# Fitting a minibinder to the helices of a phasin domain

The surface this binder covered was long and helical, with leucine, isoleucine, valine and phenylalanine side chains interspersed among polar and charged ones. It belonged to a phasin domain-containing protein from Palleronia caenipelagi, and the 91-residue minibinder lay against it with two helices. None of these binders was made or assayed, so every structure and binding effect described here is computed.

Target sequence: MAATAKKVETKVENAAEKVENKVEKLADRASANLNAATNEARTFASLYTTALRSFAEGVIEVDKLILSKLSNTASETVQQGQQILKARDVKTAIAMTAISTQSALDRNVSDTKEVLDLANARLQESLEPFKTYA

Starting binder: MKINAEERSEYKYNLAEDFAKKDKKIVKKLQKEAEKIDDDDDDDDDGGEKDRKKIAKVLRILLKIQIKAGGYMIILAALSISDTLEELASL

The predicted pose of the binder on its target:
């Protein structure tokens, strides 16, 4: 009678330990899954932060190039205007203006393409971290 | 299949060429203006005031072209920035 009651009590305690161990293993797996998801989110946030920094640097470089081109254009326009004002007569001044305008159009196209080339190169660099992540 | 970076930006290069085409007509107008002066064989002795006004007018055309070119650069750069932001937002 007492020995049989003790055997039942021991079996209940063993079953409780098995349930407790299963619950602990499930909690360990849930914690590990949560940690893995958190690490992936931190990796993506790091990639995005790097991309935003690279993008901002690219925009600054493009803005610097535009300001340089505008400064050069302003300086050359003043220089061309001074030469045109020194012309002997109106026909010569108009002919010089036509030449200066054609030169300015060709240069303006070349400068614009150079800005687009820099923008394509530097702004696309902001996408590079995502290419290696895959 | 995604279009490569050169195809995605080609419309901006075409816009730059189109802007230049519109302004190239001004060169032809300046050449016609110079030819008109040849047709007037009369020496104008109004102290050069008419000549100074004509020179100022053609210089203003040159300045306008240069100001427009600056605007075109800014607009095309802004389009490049916007296109790149859209690509980043799609990630």
């Amino acid at each position: 009678m007492a020995a049989t009651a003790k055997k039942v009590e021991t079996k209940v305690e063993n079953a409780a330990e098995k349930v407790e161990n299963k619950v602990e293993k499930l909690a360990d797996r849930a914690s590990a899954n949560l940690n893995a998801a958190t690490n992936e989110a931190r990796t993506f946030a790091s990639l995005y932060t790097t991309a935003l920094r690279s993008f901002a640097e690219g925009v600054i470089e493009v803005d610097k190039l535009i300001l340089s081109k505008l400064s050069n254009t302003a300086s050359e326009t003043v220089q061309q205007g001074q030469q045109i004002l020194k012309a002997r007569d109106v026909k010569t001044a108009i002919a010089m203006t036509a030449i200066s305008t054609q030169s300015a159009l060709d240069r303006n196209v070349s400068d614009t393409k150079e800005v687009l080339d820099l923008a394509n190169a530097r702004l696309q660099e902001s996408l590079e971290p995502f290419k290696t992540y895959a | 299949m995604k279009i490569n970076a050169e195809e995605r930006s080609e419309y901006k290069y075409n816009l730059a060429e189109d802007f230049a085409k519109k302004d190239k007509k001004i060169v032809k107008k300046l050449q016609k203006e110079a030819e008109k002066i040849d047709d007037d064989d009369d020496d104008d002795d109004d102290g050069g005031e008419k000549d100074r006004k004509k020179i100022a007018k053609v210089l203003r055309i040159l300045l306008k072209i240069q100001i427009k070119a600056g605007g075109y650069m800014i607009i095309l750069a802004a389009l490049s920035i916007s296109d790149t932001l859209e690509e980043l937002a799609s990630l």

Each design was built on the best design so far, initially the starting binder, and compared with it. Mutated positions always refer to the binder.

## The middle of the binder's second helix

The first design changed L to W at position 63, where the leucine only grazed target T77. Edited this way, the binder was predicted to bind about as strongly, and the mutation was left behind. The tryptophan lay against target T77 and V78, so this position apparently had room for a ring but little to gain from it.

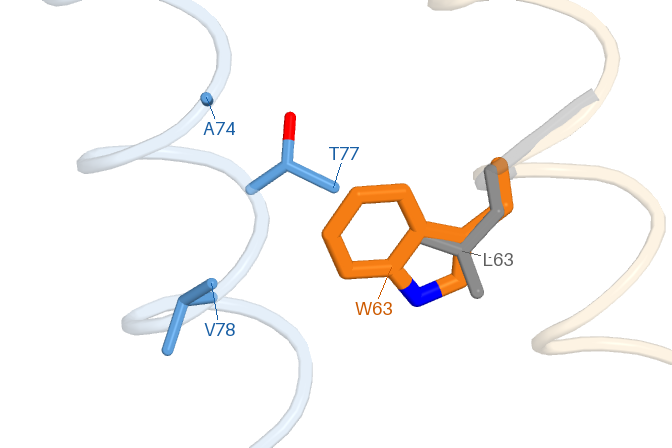
L to W at position 63 beside target A74, T77 and V78, with the old side chain gray, the new one orange and target residues blue. Throughout, dashed lines are the polar contacts of just the one model drawn; the discussion ignores those that don't recur across predictions.

Next came A to G at position 69, whose methyl group rested on target N108. With this mutation, the binder was expected to bind more tightly, and it became the best design so far. The glycine hardly touched the target, but the backbone of binder I65 now hydrogen-bonded to target N108, replacing a bond from binder Q66, and I65 also packed against target T101. Glycine usually destabilizes a helix, but here removing the methyl probably let the helices settle closer together.

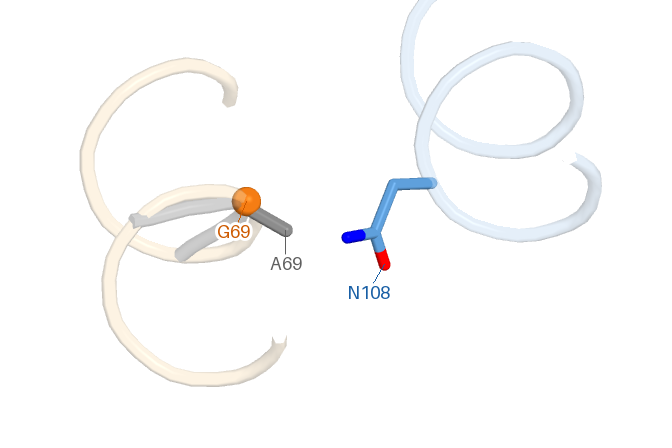
A to G at position 69 near target N108, with the old binder laid onto the new pose.

The following design combined I to S at position 65, G to Y at position 69 and L to Y at position 76. The isoleucine lay on target T101 and L105, the glycine skimmed N108 and T112, and the leucine brushed T112 and L116. With these applied, binding was presumably much reduced, and no reliable bound arrangement emerged. A tyrosine where even alanine seemed bulky is a plausible cause, though the three mutations were not separated.

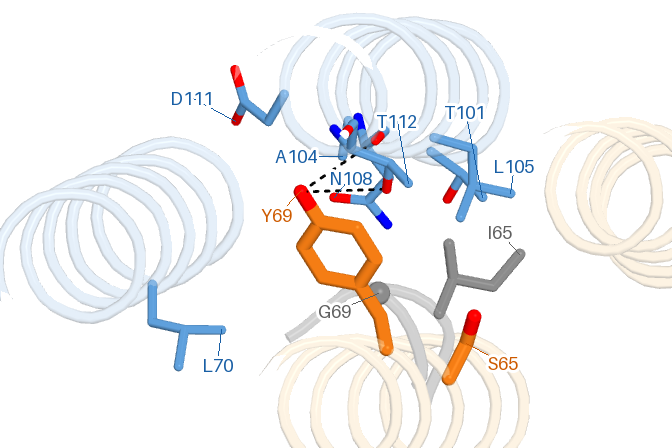
G to Y at position 69 and I to S at position 65, among target residues including T101, L105 and N108.

## Contacts spread over both helices

Another design changed A to L at position 5, D to S at position 23 and V to L at position 58. The alanine had no lasting contact, the aspartate touched target L105, and the valine sat on target I94 and T97. So edited, the binder was predicted to bind far less strongly. Positions 23 and 58 kept their partners and the leucine at 5 made only glancing contact, but binder Y13 and E17 stopped packing on target K113, and binder A16 left T112. The first helix may have shifted, though no one mutation could be blamed.

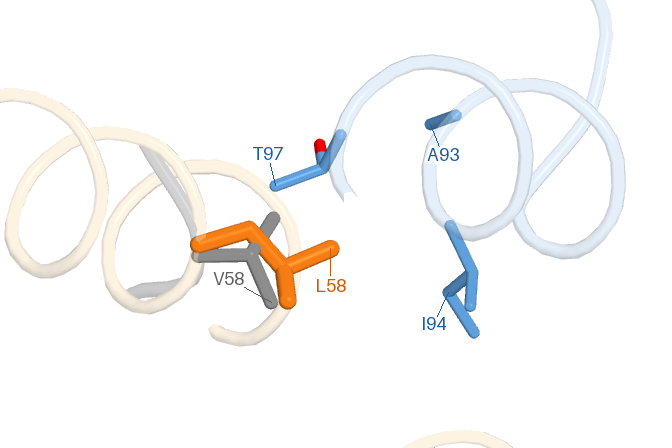
V to L at position 58 beside target A93, I94 and T97.

Then came I to W at position 3, M to H at position 73 and L to F at position 91. The isoleucine had no regular partner, the methionine reached target I66, K69, D111 and V115, and the leucine met target F130. With these mutations, the binder was expected to bind far less tightly, and it could not be placed with confidence. Perhaps a rigid, polar histidine could not fill the space a flexible methionine had occupied, but either of the other rings could also have interfered.

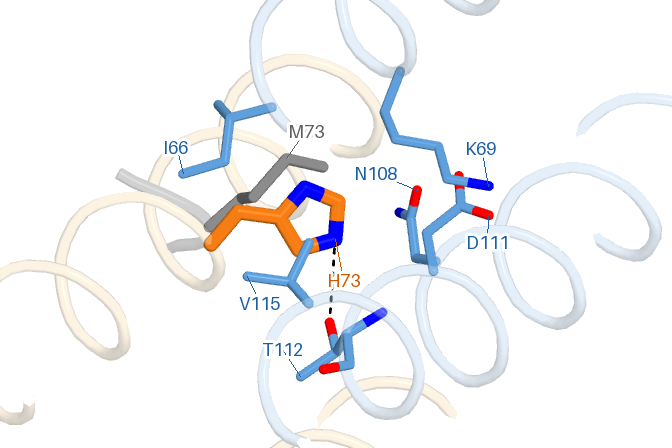
M to H at position 73 among target residues including I66, K69, D111 and V115.

The next design carried K to Q at position 24, I to A at position 37 and I to K at position 75. The lysine grazed target Q102 and L105, I37 rested on target K91, and I75 brushed target V8. With these applied, binding was presumably enhanced, and all three passed into the best design so far. The glutamine hydrogen-bonded to target Q102, the alanine still touched K91, and the new lysine had no consistent partner. The added bond and the removal of underused hydrophobic bulk may both have helped.

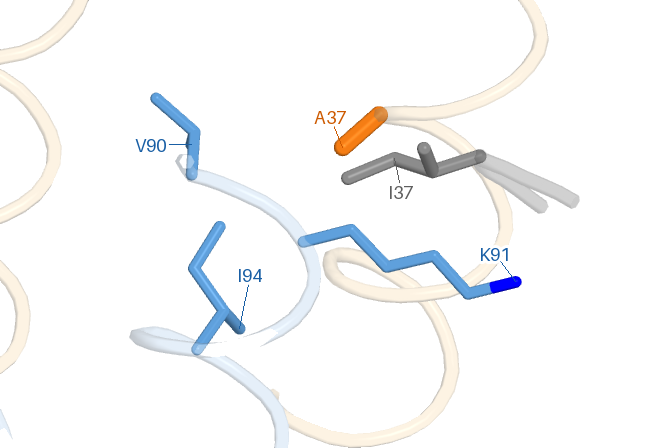
I to A at position 37 near target V90, K91 and I94.

L to Y at position 30 was then tried with L to Y at position 63 and A to M at position 77. L30 nestled against target T97, A98 and T101, L63 skimmed target T77, and the alanine lightly touched target V62, I66 and V115. With this set, the binder was predicted to bind far less strongly. The methionine reached target V59, V62, D63 and I66, but neither tyrosine held a contact. Since position 63 had tolerated tryptophan, lost packing at 30 or crowding at 77 seemed likelier causes.

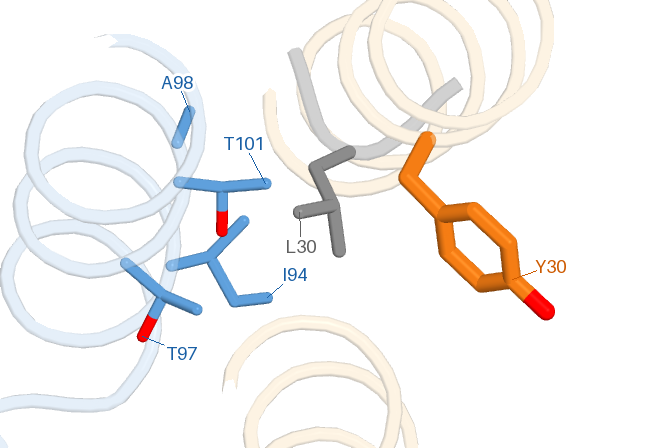
L to Y at position 30 beside target I94, T97, A98 and T101.

## Charged and polar residues of the first helix

One design changed only K to G at position 12, where the lysine lay along target L116. With this mutation, the binder was expected to bind less tightly. The glycine scarcely reached L116, and binder Y13 lost its hydrogen bonds to target N120 and the D117 backbone. Lysine's hydrocarbon stem had probably served as a hydrophobic contact, and glycine may also have loosened the helix.

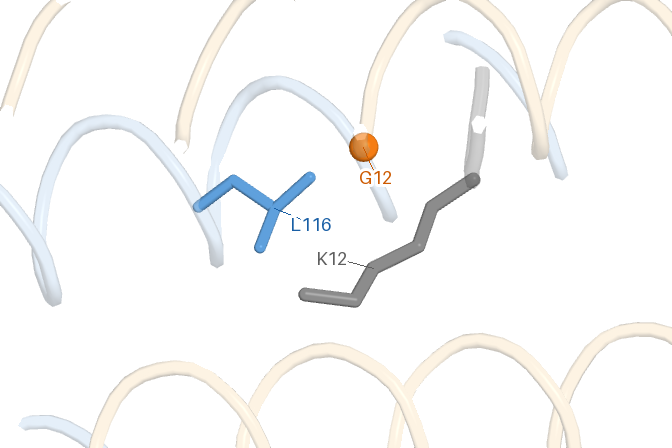
K to G at position 12 next to target L116.

The next combined Y to K at position 13, E to K at position 17 and E to R at position 33. The tyrosine packed on target K113 and L116 and hydrogen-bonded to D117 and N120. E17 formed a salt bridge with target K113, and E33 touched target I94. With these applied, binding was presumably much reduced, and the model found no dependable placement. Losing the ring and putting positive charges beside target K113 could each have contributed.

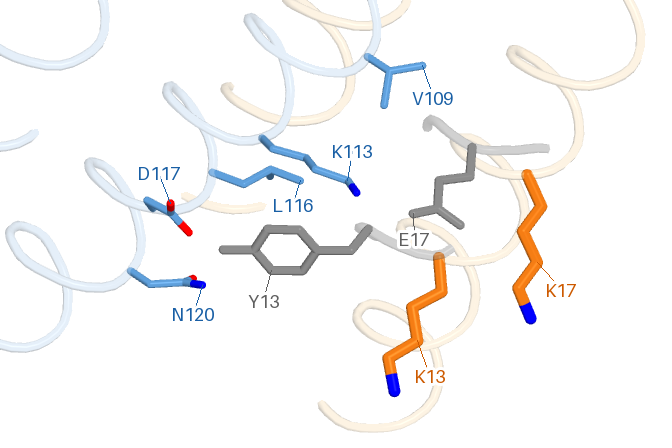
Y to K at position 13 and E to K at position 17 near target K113, L116, D117 and N120, with the variant laid onto the earlier design's pose.

Then came A to W at position 34, D to E at position 38 and K to M at position 54. The alanine sat on target I94 and A95, the aspartate formed a salt bridge with target K91, and the lysine lay on target V90 and I94. Changed in this way, the binder was predicted to bind less strongly. All these contacts survived, and the tryptophan added packing and a hydrogen bond to the K91 backbone, but binder V58 lost target I94. The large ring may have wedged the helices apart, although the contacts gave no clear explanation.

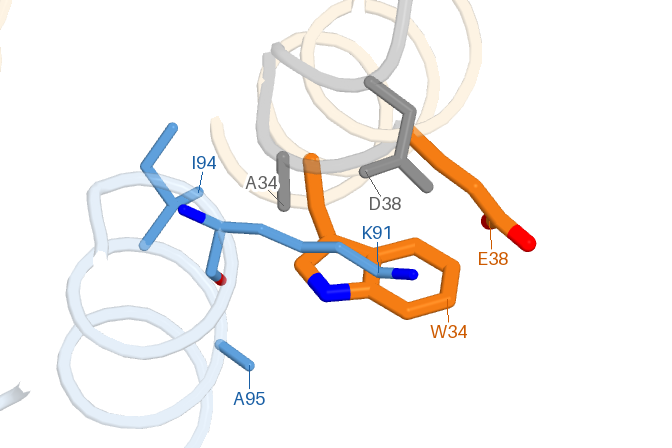
A to W at position 34 and D to E at position 38 beside target K91, I94 and A95.

## The long hydrophobic face

The following design changed D to N at position 23, E to L at position 33 and I to F at position 81. The acidic residues lay against target L105 and I94, respectively, and the isoleucine against target F55, V59 and L123. With these mutations, the binder was expected to bind more tightly, and it became the best design so far. Positions 23 and 33 kept their partners, the phenylalanine exchanged F55 for V62, and binder F19 and A20 came to rest on target L105. Removing charge from beside hydrophobic residues and filling more space at 81 were both plausible benefits, but neither was isolated.

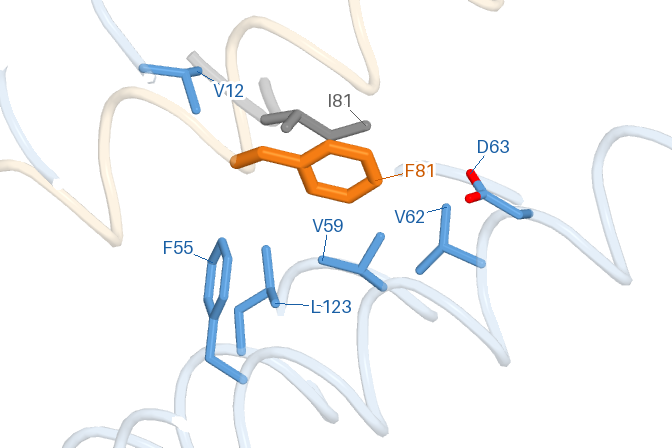
I to F at position 81 among target residues including F55, V59, V62 and L123.

Next were Q to N at position 66, G to Q at position 70 and L to I at position 88. The glutamine packed on target T73, T77 and A104 and hydrogen-bonded to T77. The glycine grazed target L70 and N108, and the leucine met target L127. With these applied, binding was presumably reduced. The asparagine bonded to target T77 and R107, the new glutamine touched L70 and T73, and the isoleucine added Y48 and F55. However, binder F19 and A20 left target L105, suggesting that local gains disturbed the fit elsewhere.

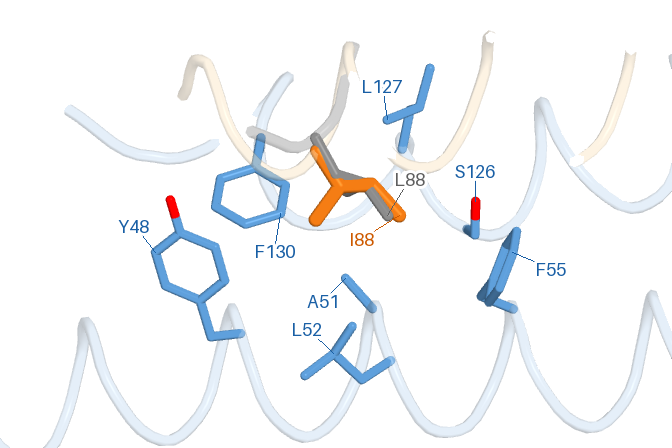
L to I at position 88 among target residues including Y48, F55 and L127.

Another design held S to V at position 9, E to A at position 35 and I to L at position 65. The serine hydrogen-bonded to target N120, the glutamate had no regular partner, and the isoleucine lay on target T101 and L105. Edited like this, the binder was predicted to bind about as strongly, and nothing was carried forward. The valine packed on N120, the alanine stayed free, and the leucine kept only L105. Binder F19 and A20 again left L105, so that loss alone was evidently tolerable.

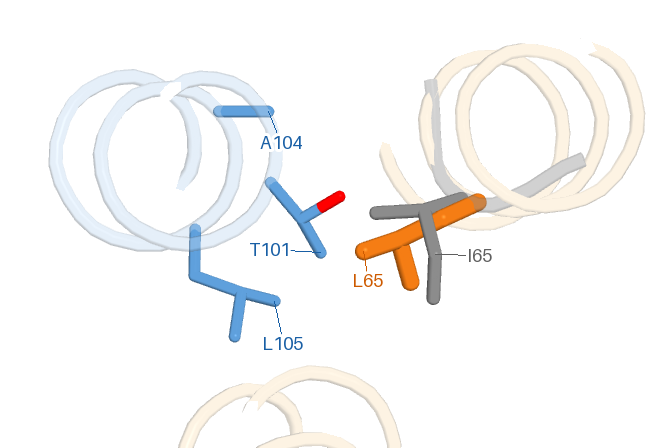
I to L at position 65 near target T101, A104 and L105.

## Around the target's K113 and K91

E to N at position 17 was tried with L to V at position 85 and E to M at position 87. E17 paired with target K113, the leucine touched target F55, and E87 lay on target L127. With these mutations, the binder was expected to bind far less tightly. The valine and methionine kept their partners, while the asparagine offered K113 only a neutral hydrogen bond, and binder Y13 lost part of its hold on target D117. The missing salt bridge was a reasonable suspect, though never tested alone.

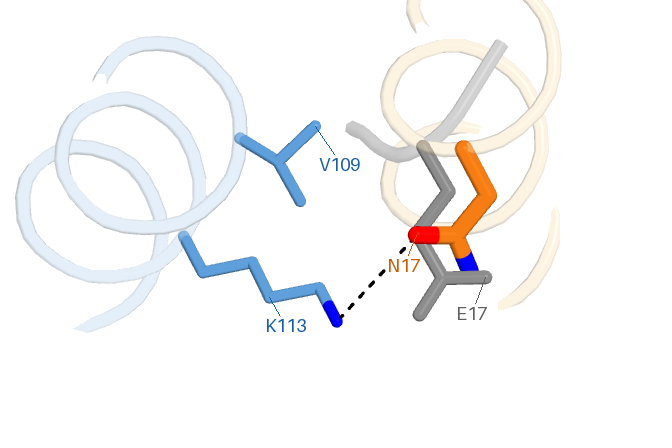
E to N at position 17 beside target V109 and K113.

Y to K at position 13 was then made by itself. The tyrosine lay across target K113, L116 and D117, hydrogen-bonding to both the side chain and backbone of D117. With this applied, binding was presumably much reduced, and no trustworthy complex emerged. This mutation alone could therefore account for the earlier result that included it. Although lysine might pair with D117, it probably could not replace a broad ring tipped with a hydroxyl.

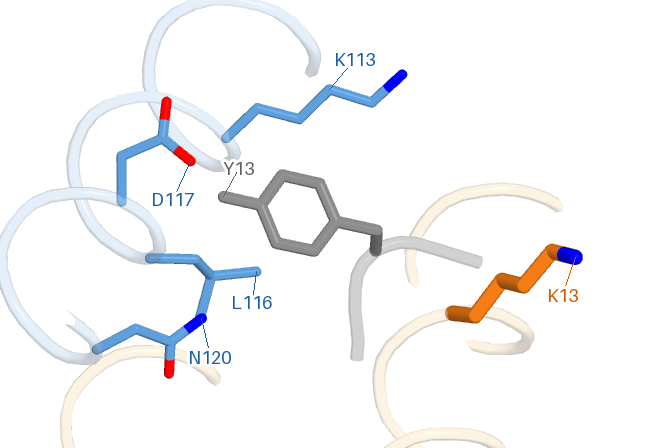
Y to K at position 13 near target K113, L116, D117 and N120, with the variant laid onto the earlier design's pose.

Another single mutation was D to K at position 38, where the aspartate formed a salt bridge with target K91. So edited, the binder was predicted to bind about as strongly, and the aspartate was retained. The lysine barely reached K91. Exposed salt bridges often contribute little because water competes for both partners, which may have been the case here.

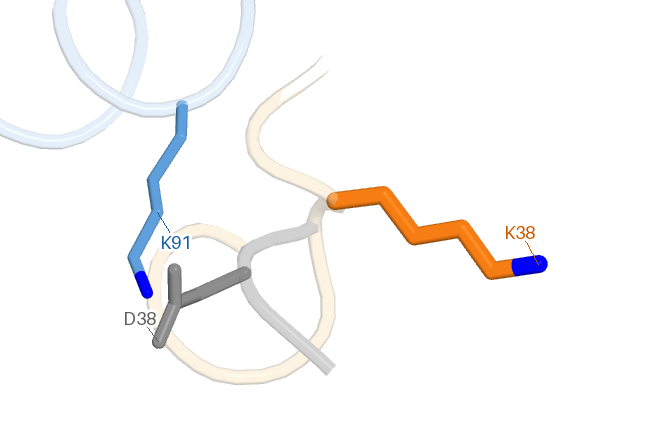
D to K at position 38 beside target K91.

## Packing sites on both helices

The next design combined L to H at position 30, I to L at position 65 and K to I at position 75. The leucine lay on target T97, A98 and T101, the isoleucine on T101 and L105, and the lysine had no lasting partner. With these mutations, the binder was expected to bind far less tightly. The histidine touched A98 and hydrogen-bonded to T101 but left T97, while position 65 kept only L105 and position 75 stayed free. Leucine at 65 had been tolerated and isoleucine at 75 was the original residue, so the polar ring at 30 seemed the likeliest cause.

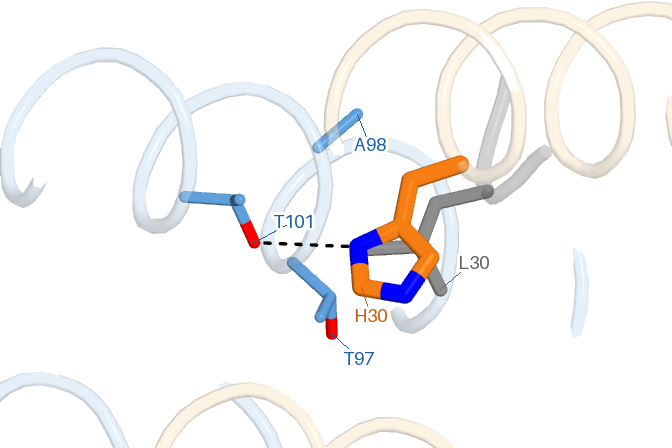
L to H at position 30 beside target T97, A98 and T101.

L to Y at position 30 returned, with D to W at position 38 and L to F at position 88. The old residues met target T97, A98 and T101, target K91, and target L127, respectively. With these applied, binding was presumably much reduced. The tryptophan spread over target V90, K91 and I94, and the phenylalanine settled among target residues including Y48, F55 and L127, but the tyrosine again held no contact. Added packing elsewhere apparently could not make up for a poor fit at 30.

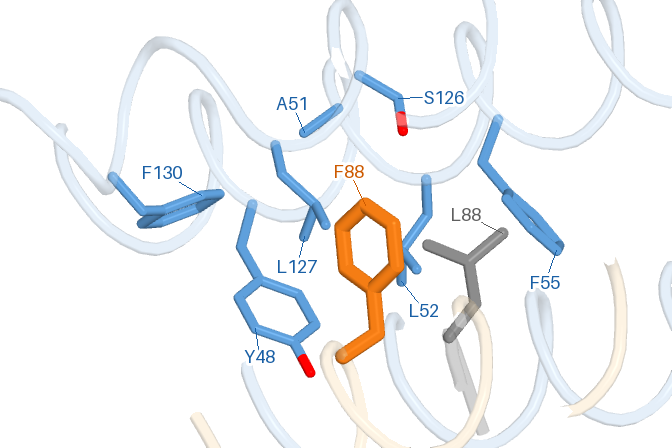
L to F at position 88 among target residues including Y48, A51, L52, F55 and L127.

A to W at position 77 replaced an alanine that only brushed target V62, I66 and V115. Edited this way, the binder was predicted to bind less strongly. The tryptophan packed on target V59, V62, I66 and A119 and hydrogen-bonded to D63, but binder F81 lost target V62 and L123, and binder S9 lost its bond to N120. The ring probably displaced a useful neighbor.

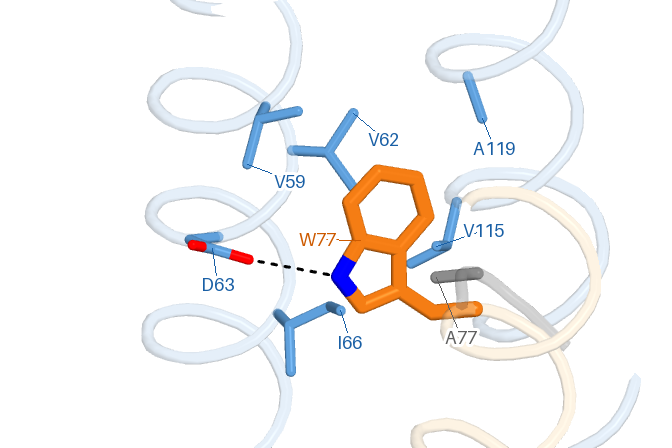
A to W at position 77 among target V59, V62, D63, I66, V115 and A119.

## What this target wants from a binder

The best design overall carried D to N at position 23, K to Q at 24, E to L at 33, I to A at 37, A to G at 69, I to K at 75 and I to F at 81. It was predicted to bind far more strongly than the starting binder, with a confidently modelled interface.

Final binder: MKINAEERSEYKYNLAEDFAKKNQKIVKKLQKLAEKADDDDDDDDDGGEKDRKKIAKVLRILLKIQIKGGGYMIKLAALSFSDTLEELASL

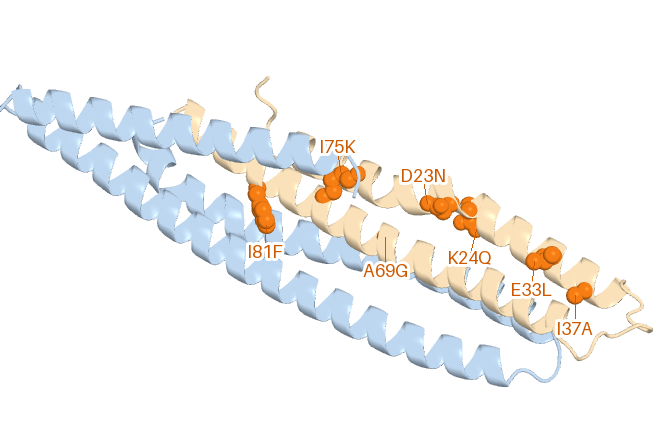
The whole final complex, with the target pale blue, the binder pale orange and the side chains that differ from the start as orange spheres.

On the binder's first helix, the predictions favored tyrosine at 13 against target K113, L116 and D117, and a long side chain at 12 over L116. With less certainty, because these positions only changed alongside others, they favored glutamate at 17 facing target K113, neutral residues at 23 and 24, and leucine at 30 and 33 along the target's I94 to T101 stretch.

On the second helix, they favored glycine at 69 beside target N108 and a small residue at 77. More tentatively, they favored an aliphatic side chain at 65, flexible methionine at 73 and phenylalanine at 81 against target V59, V62 and L123.

The predictions argued against lysine at 13, glycine at 12, rings at 30 and bulk at 69 or 77, while tryptophan at 63 and charge reversal at 38 made little difference. Overall, they favored side chains that let both helices lie close to the target over larger ones that added contacts at their neighbors' expense.